Mutating a minibinder against a HicB-like antitoxin domain

A glutamine sits on a strand of the target, a polar side chain on a surface it shares with methionine, valine and phenylalanine. Nearby, a helix offers more nonpolar surface, flanked by acidic residues. This is the binding site on a bacterial protein, the HicB-like antitoxin of toxin-antitoxin system domain-containing protein.

The target sequence, possibly one domain of the protein, is: MKTKLKMIYWKGERFWVGKLIEHPEIMTQGETLEELEENMKDAYMLMTMEDVPEKHKVKELTIPVLKEKTLLKG

The starting minibinder, 76 residues long, is: SERRAAAREMVEFNGKEIASKPYSRRTLRKRIRVMVRTTVRKISRSEFLDVLSAVASPEIVEIAREVAREEYAAAQ

Modelled complex:
């Protein structure tokens, strides 16, 4: 199973910085955007993997999303 | 080198960010491990700890010392 996540990112003085919207406590950096993306994948797995028992169940949820009704782009 | 300079700046940035936020003990250790993994192949363990100690509390540095021992050994 693959999970799609959104990363906000910006360029600092010498490296890129990224944070996950769904998990704002997960932040990392990279010297290039490609490195940032690789590092973020590793950070996500590290920050979340130990909290999931080896034996677990997966369920898909349908959640109403109101953000598209309030589009901020003109 | 440029690679080494960038890594030192990443450690400074991370150290300040970690020090500025209220992390639970468990999350703090994981957050520190993310930082170590992004720099382990770019600077030595002693250099990493030297940079971190300049910007972070002794508590954070002590946790980072434990995590760095693990990650640097694993990277060899």
């Amino acid at each position: 199973m693959k999970t799609k996540l959104k990363m906000i990112y910006w360029k600092g003085e010498r490296f890129w910085v990224g944070k996950l919207i769904e998990h704002p406590e997960i932040m990392t950096q990279g010297e290039t955007l490609e490195e940032l993306e690789e590092n973020m994948k590793d950070a996500y797995m590290l920050m979340t993997m130990e909290d999931v028992p080896e034996k677990h169940k997966v369920k898909e949820l349908t959640i109403p999303v109101l953000k598209e009704k309030t589009l901020l782009k003109g | 080198s440029e690679r080494r300079a960038a890594a030192r700046e990443m450690v400074e940035f991370n150290g300040k960010e970690i020090a500025s936020k209220p992390y639970s003990r468990r999350t703090l250790r994981k957050r520190i491990r993310v930082m170590v993994r992004t720099t382990v192949r770019k600077i030595s363990r002693s250099e990493f700890l030297d940079v971190l100690s300049a910007v972070a509390s002794p508590e954070i540095v002590e946790i980072a010392r434990e995590v760095a021992r693990e990650e640097y050994a694993a990277a060899q």

All structures here are predictions, and every binding outcome is computed from their interfaces rather than measured. Mutations are always in the binder. Each design is built on, and compared with, the working design, meaning the best so far, and its mutations carry forward only if it takes that place.

What happens with Met10→Leu, Arg33→Ile and Arg37→Tyr? Met10, on the binder's first helix, lies against target Phe15, Gln29, Gly30 and Glu31, while both arginines, on its second helix, rest on target Leu46. The predicted effect is negative. The binder cannot be placed reliably on the target, and no single mutation can be blamed.

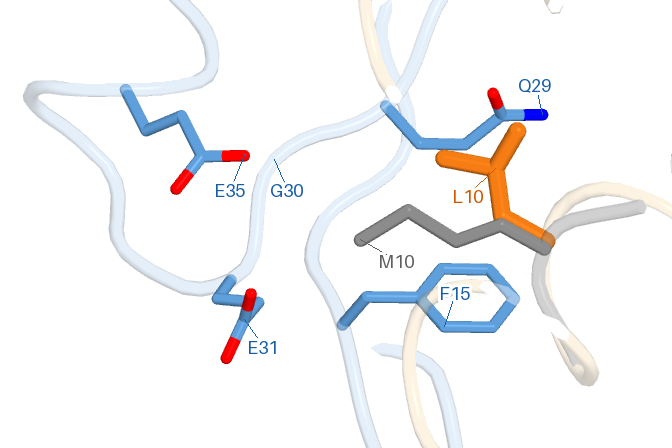
Met10→Leu is overlaid on the earlier pose near target Phe15, Gln29 and Glu31, with the old side chain gray, the new one orange and target residues blue. Dashes in these pictures mark polar contacts in a single prediction; a bond that most other predictions lack is treated as absent in the text.

How do Arg3→His, Glu9→Ile and Arg31→Ile fare? On the first helix, Arg3 forms a salt bridge with target Glu31, and Glu9 with target Arg14. Binder Arg31, on the second helix, only grazes target Glu25, Met27 and Met47. Predicted binding is weaker. No dependable complex emerges, perhaps because the replacements give up complementary charges.

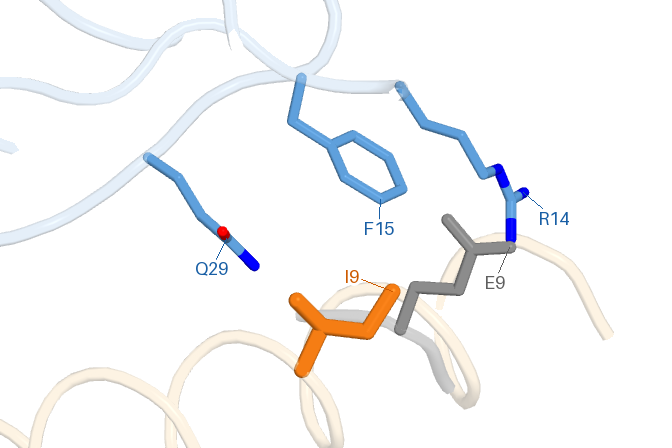
Glu9→Ile is shown with target Arg14, Phe15 and Gln29.

What about Met10→Phe with Arg37→Lys? The methionine sits by target Phe15 and Gln29, and the arginine leans on target Leu46. The result is a predicted loss. The binding arrangement is uncertain; a rigid ring may fit less easily than flexible methionine, though the lysine could also contribute.

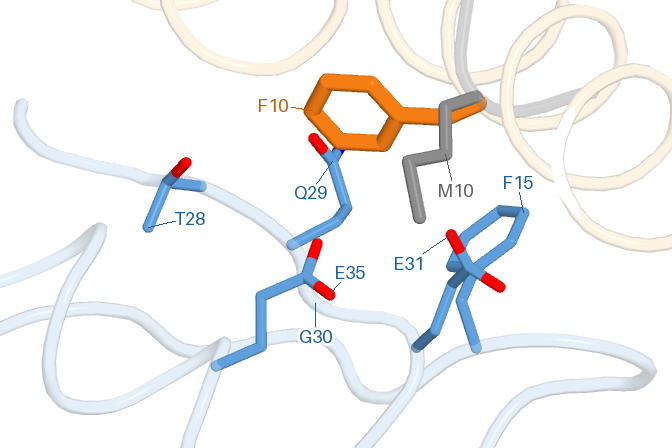
Met10→Phe is laid onto the earlier pose beside target Phe15, Gln29 and Glu31.

What does Met10→Gln do alone? It replaces the side chain touching target Phe15 and the stretch from Gln29 to Glu31. Predicted affinity decreases. There is no trustworthy pose to inspect, but in this setting a polar amide may not repay the cost of shedding its water.

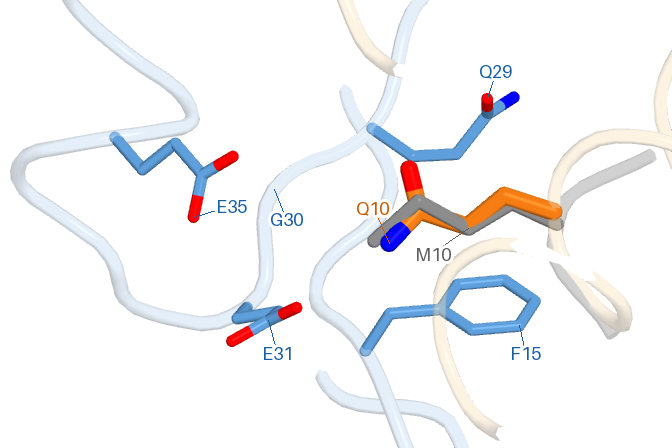
Met10→Gln appears with target Phe15, Gln29, Gly30 and Glu31.

What follows from Thr39→Leu? This second-helix threonine has no consistent contact with the target. Predicted affinity increases, and this becomes the working design. Leucine makes no steady contact either, but binder Val34 now reaches target Leu46, and binder Thr38 hydrogen-bonds to target Gln29. Binder Ala6 and Met10 lose contact with target Glu31 and Gly30, respectively. Leucine favors helices more than threonine does, so it may act indirectly by settling the second helix.

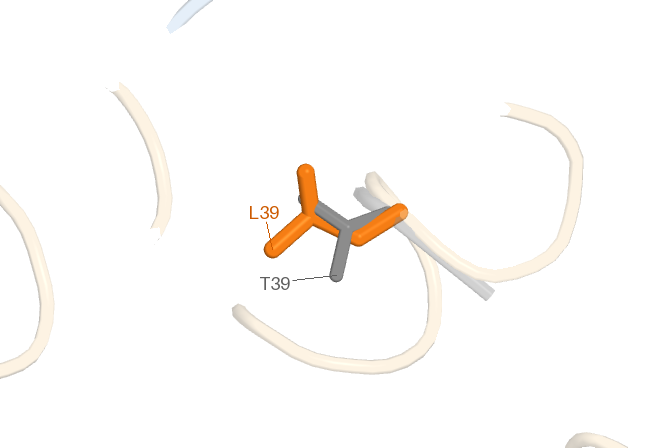
Thr39→Leu is shown with no target residue near enough to draw.

How does the binder respond to Phe13→Met, Val34→Phe and Lys42→Arg? First-helix Phe13 covers target Phe15, Val17 and Met27, and second-helix Val34 nestles among target Ala43, Leu46 and Met47. Lys42, in a loop, pairs with target Glu31 and Glu35. The predicted loss is large, and the binder finds no reliable placement. Crowding at the valine's site is one possible cause, and removal of the aromatic ring at position 13 is another.

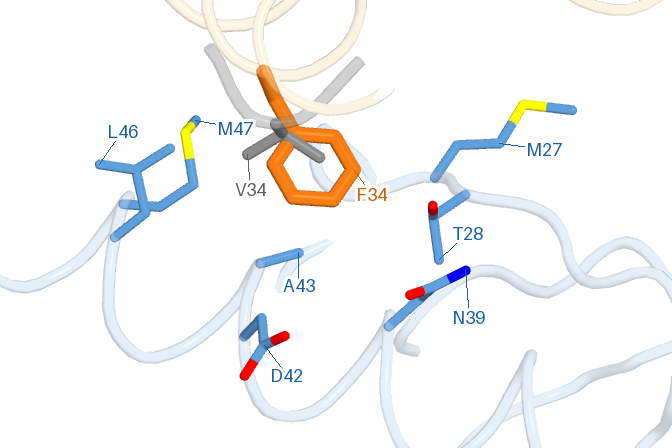
Val34→Phe is drawn among target residues including Ala43, Leu46 and Met47.

What if Met10→Gln comes with Met35→Leu? Met10 touches target Phe15, Gln29 and Glu31, whereas second-helix Met35 has no regular target partner. This design is expected to be a weaker binder. Gln10 stays against target Phe15 and hydrogen-bonds to Gln29, and binder Arg37 settles on target Leu46, but binder Glu2 loses its salt bridge to target Arg14. The new contacts apparently do not offset what is given up.

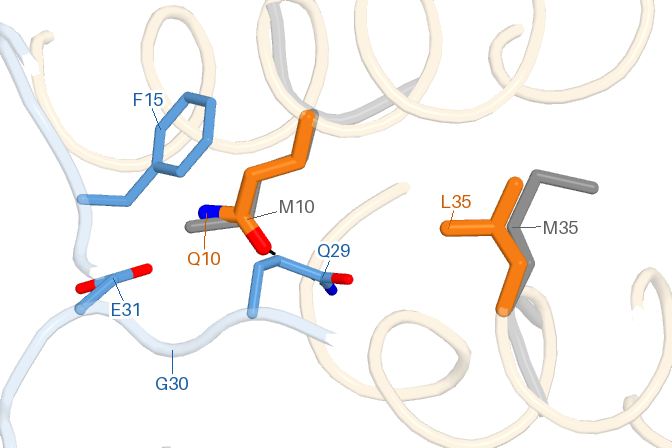
Met10→Gln and Met35→Leu are shown with target Phe15, Gln29, Gly30 and Glu31.

Where do Ala5→Glu, Met10→Phe and Asn14→Met lead? Along the first helix, Ala5 brushes target Arg14, Met10 lies by target Phe15, and Asn14 hydrogen-bonds to target Gln29. Predicted binding is much weaker. With no credible pose the cause is unclear, although phenylalanine at position 10 again accompanies a loss.

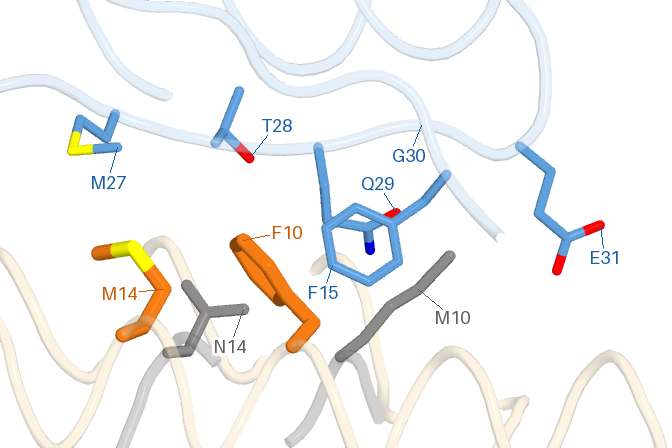
Met10→Phe and Asn14→Met appear beside target Phe15 and the stretch from Met27 to Glu31.

What is the effect of Met10→Ile and Glu17→Asp? Met10 contacts target Phe15, Gln29 and Glu31, and Glu17, farther along the same helix, rests on target Met27. Predicted affinity decreases sharply. Ile10 keeps target Phe15 and Gln29 but not Glu31, Asp17 still meets target Met27, and binder Arg37 gains target Leu46. These modest shifts do not explain so large a drop.

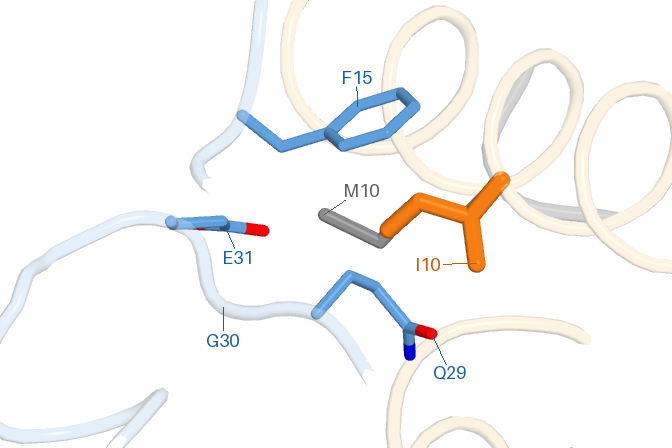
Met10→Ile is drawn with target Phe15, Gln29, Gly30 and Glu31.

How does Asn14→Ile fare by itself? The asparagine makes a hydrogen bond to target Gln29. The predicted effect is strongly negative, and the modelled complex becomes unreliable. Isoleucine cannot form that bond, and its side chain, branched close to the backbone, may be the wrong shape to offer packing in exchange.

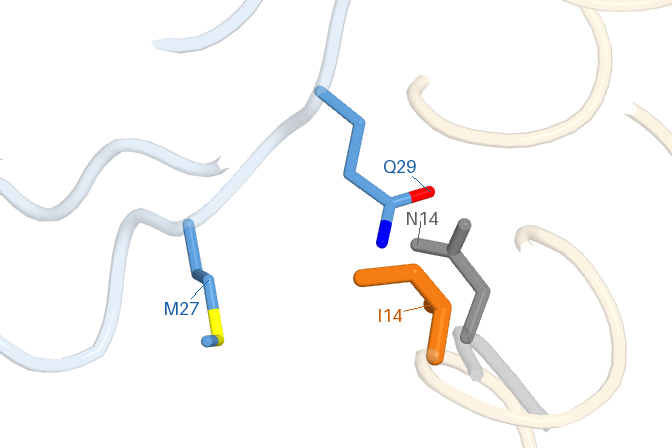
Asn14→Ile is shown beside target Met27 and Gln29.

What comes of Phe13→Val, Val34→Ala and Arg37→Gln? Phe13 lies across target Phe15, Val17 and Met27, Val34 meets target Ala43, Leu46 and Met47, and Arg37 skims target Leu46. A large predicted loss follows. No pose can be trusted, but shrinking nonpolar side chains on both helices plausibly leaves too little surface buried.

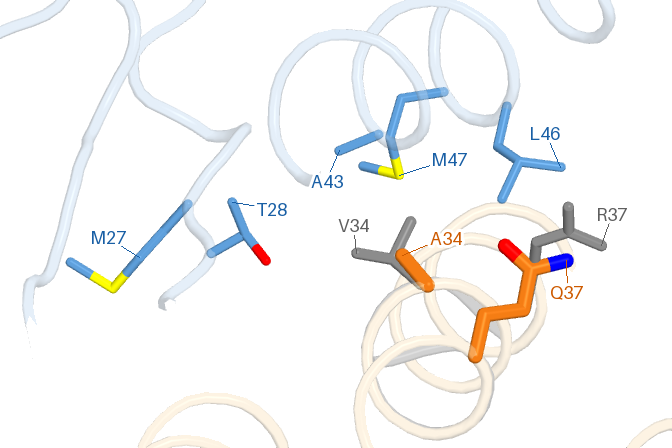
Val34→Ala and Arg37→Gln are overlaid on the earlier pose near target Ala43, Leu46 and Met47.

What does Arg31→Met change? In the working design, this arginine lies against target Met47. Predicted binding is weaker. Met31 touches target Glu25 as well as Met47, and new contacts elsewhere include a salt bridge from binder Glu17 to target Lys19. However, binder Phe13 leaves target Phe15, and binder Thr38 loses its hydrogen bond to target Gln29. A positive charge near the target's acidic Glu25 may help keep the binder aligned.

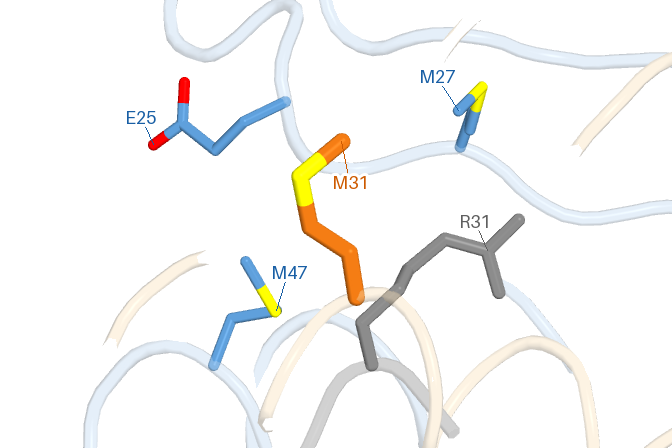
Arg31→Met appears with target Glu25, Met27 and Met47.

What about Glu9→Gln, Met10→Phe and Arg31→Ala? Glu9 pairs with target Arg14, Met10 sits against target Phe15, Gln29 and Glu31, and Arg31 touches target Met47. This design is expected to be a far weaker binder. Its position on the target is unresolved, so lost charges and added bulk both remain possible causes.

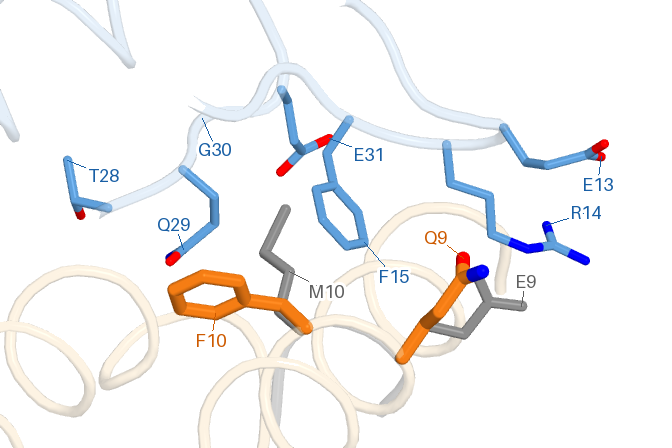
Met10→Phe and Glu9→Gln are laid onto the earlier pose near target Arg14, Phe15 and Gln29.

How do Ala5→Leu, Ala6→Leu and Arg33→Ala play out? Ala5 grazes target Arg14, Ala6 rests against it, and Arg33 lies on target Leu46. The predicted effect is negative. Leu6 reaches target Arg14, Phe15 and Glu31, Leu5 finds no lasting partner, and Ala33 still meets target Leu46. Elsewhere, binder Met10 regains target Gly30 and binder Arg37 pairs with target Asp42, while binder Arg31 leaves target Met47. The contacts give no clear explanation.

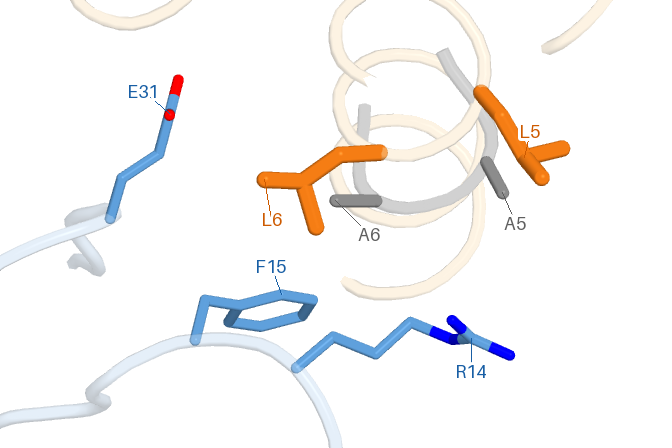
Ala6→Leu and Ala5→Leu are shown with target Arg14, Phe15 and Glu31.

What happens with Lys30→Asn and Val34→Asn? On the second helix, Lys30 touches target Met47 and Glu50 and forms a salt bridge with Asp51, while Val34 sits among target Ala43, Leu46 and Met47. Predicted affinity decreases. Asn30 retains only target Met47, Asn34 retains only target Ala43, and binder Arg3 loses its salt bridge to target Glu31. A polar amide probably suits the valine's greasy site poorly, though neither mutation is tested separately.

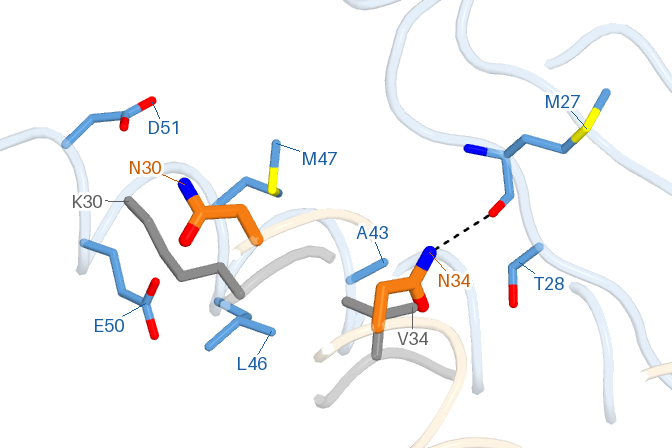
Val34→Asn and Lys30→Asn are drawn with target Ala43, Leu46, Met47, Glu50 and Asp51.

Where do Met10→Gln, Asn14→Met and Met35→Leu lead? Met10 touches target Phe15, Gln29 and Glu31, Asn14 hydrogen-bonds to target Gln29, and Met35 has no consistent target contact. The result is a predicted gain, and all three join Leu39 in the working design. Gln10 lies against target Phe15 and Gln29 and hydrogen-bonds to Gln29 and Glu31. Met14 stretches along target Met27, Thr28 and Gln29, and Leu35 just brushes that glutamine. Binder Lys30 and Arg37 also gain contacts with the target helix.

The same design without Met14 gives a predicted loss, so Asn14→Met makes the difference in this setting. Its flexible, unbranched chain may follow the target strand in a way isoleucine cannot, while Gln10 takes over hydrogen bonding to target Gln29.

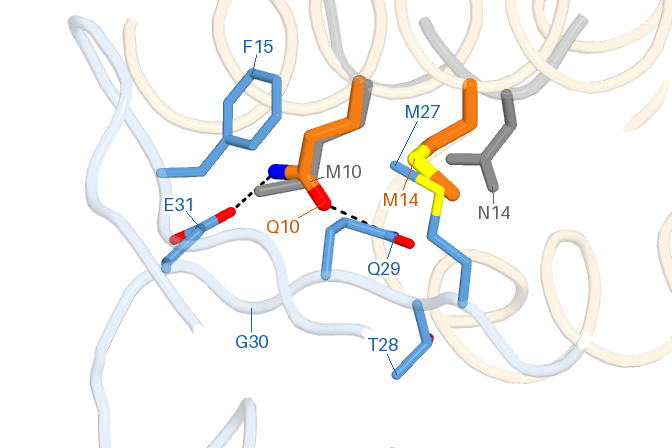
Met10→Gln and Asn14→Met appear with target Phe15 and the stretch from Met27 to Glu31.

What do Lys30→Gln and Arg31→Lys do? Lys30 now rests on target Leu46 and Met47 and hydrogen-bonds to the backbone of Met47 and Met49, while Arg31 touches target Met47. Predicted binding is stronger, and both mutations are kept. Gln30 preserves the packing and backbone hydrogen bond at target Met47. Lys31 also touches that methionine and adds a hydrogen bond to the backbone of target Glu25. Gaining this bond while keeping the positive charge may help, but the credit cannot be divided between the mutations.

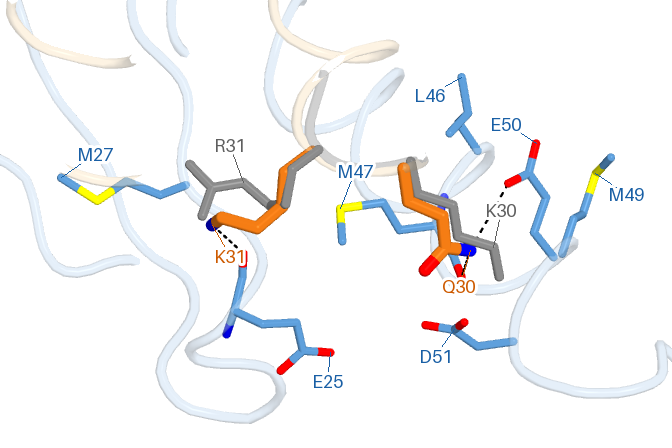
Lys30→Gln and Arg31→Lys are shown with target Glu25, Leu46, Met47 and Met49.

Which design is best overall? It is this last one, carrying Met10→Gln, Asn14→Met, Lys30→Gln, Arg31→Lys, Met35→Leu and Thr39→Leu. Its interface is modelled with confidence, and it is expected to be a far stronger binder than the starting design.

Its sequence is: SERRAAAREQVEFMGKEIASKPYSRRTLRQKIRVLVRTLVRKISRSEFLDVLSAVASPEIVEIAREVAREEYAAAQ

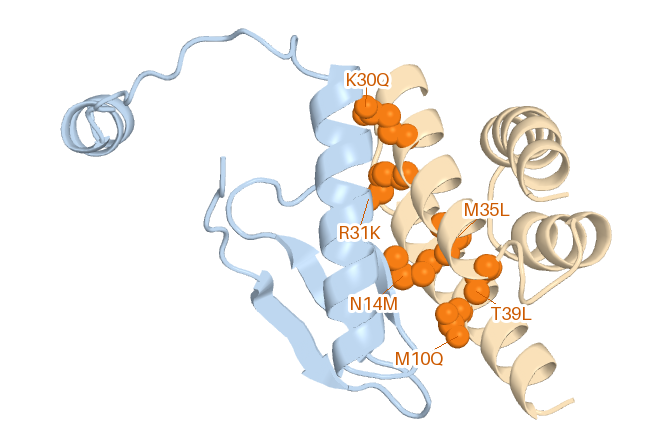
The whole final complex shows the target in pale blue and the binder in pale orange, with side chains that differ from the start as orange spheres.

So what does this target want from a binder? On the first helix, the predictions favor an aromatic Phe13 over target Phe15, Val17 and Met27, and an acidic Glu9 opposite target Arg14. Around target Gln29 they favor a combination: flexible, nonpolar Met14 along the strand, with Gln10 and second-helix Thr38 supplying hydrogen bonds.

On the second helix, the predictions favor a compact, nonpolar Val34 against target Ala43 and Met47, with Gln30 and Lys31 donating hydrogen bonds to the target backbone and the long side chains of Arg33 and Arg37 covering target Leu46. Binder Leu39 seems to help from outside the interface. At the edges, basic residues meet the target's acids: binder Arg26 pairs with target Asp51, and binder Lys42 with target Glu31 and Glu35.

The clearest things to avoid, each a predicted loss on its own, are isoleucine at binder position 14, methionine at 31, and glutamine at 10 without its accompanying mutations. Less certainly, since they come only in combinations, the predictions disfavor leucine, isoleucine or phenylalanine at 10, removing the ring at 13, making position 34 larger, smaller or polar, and giving up the salt bridge at 9.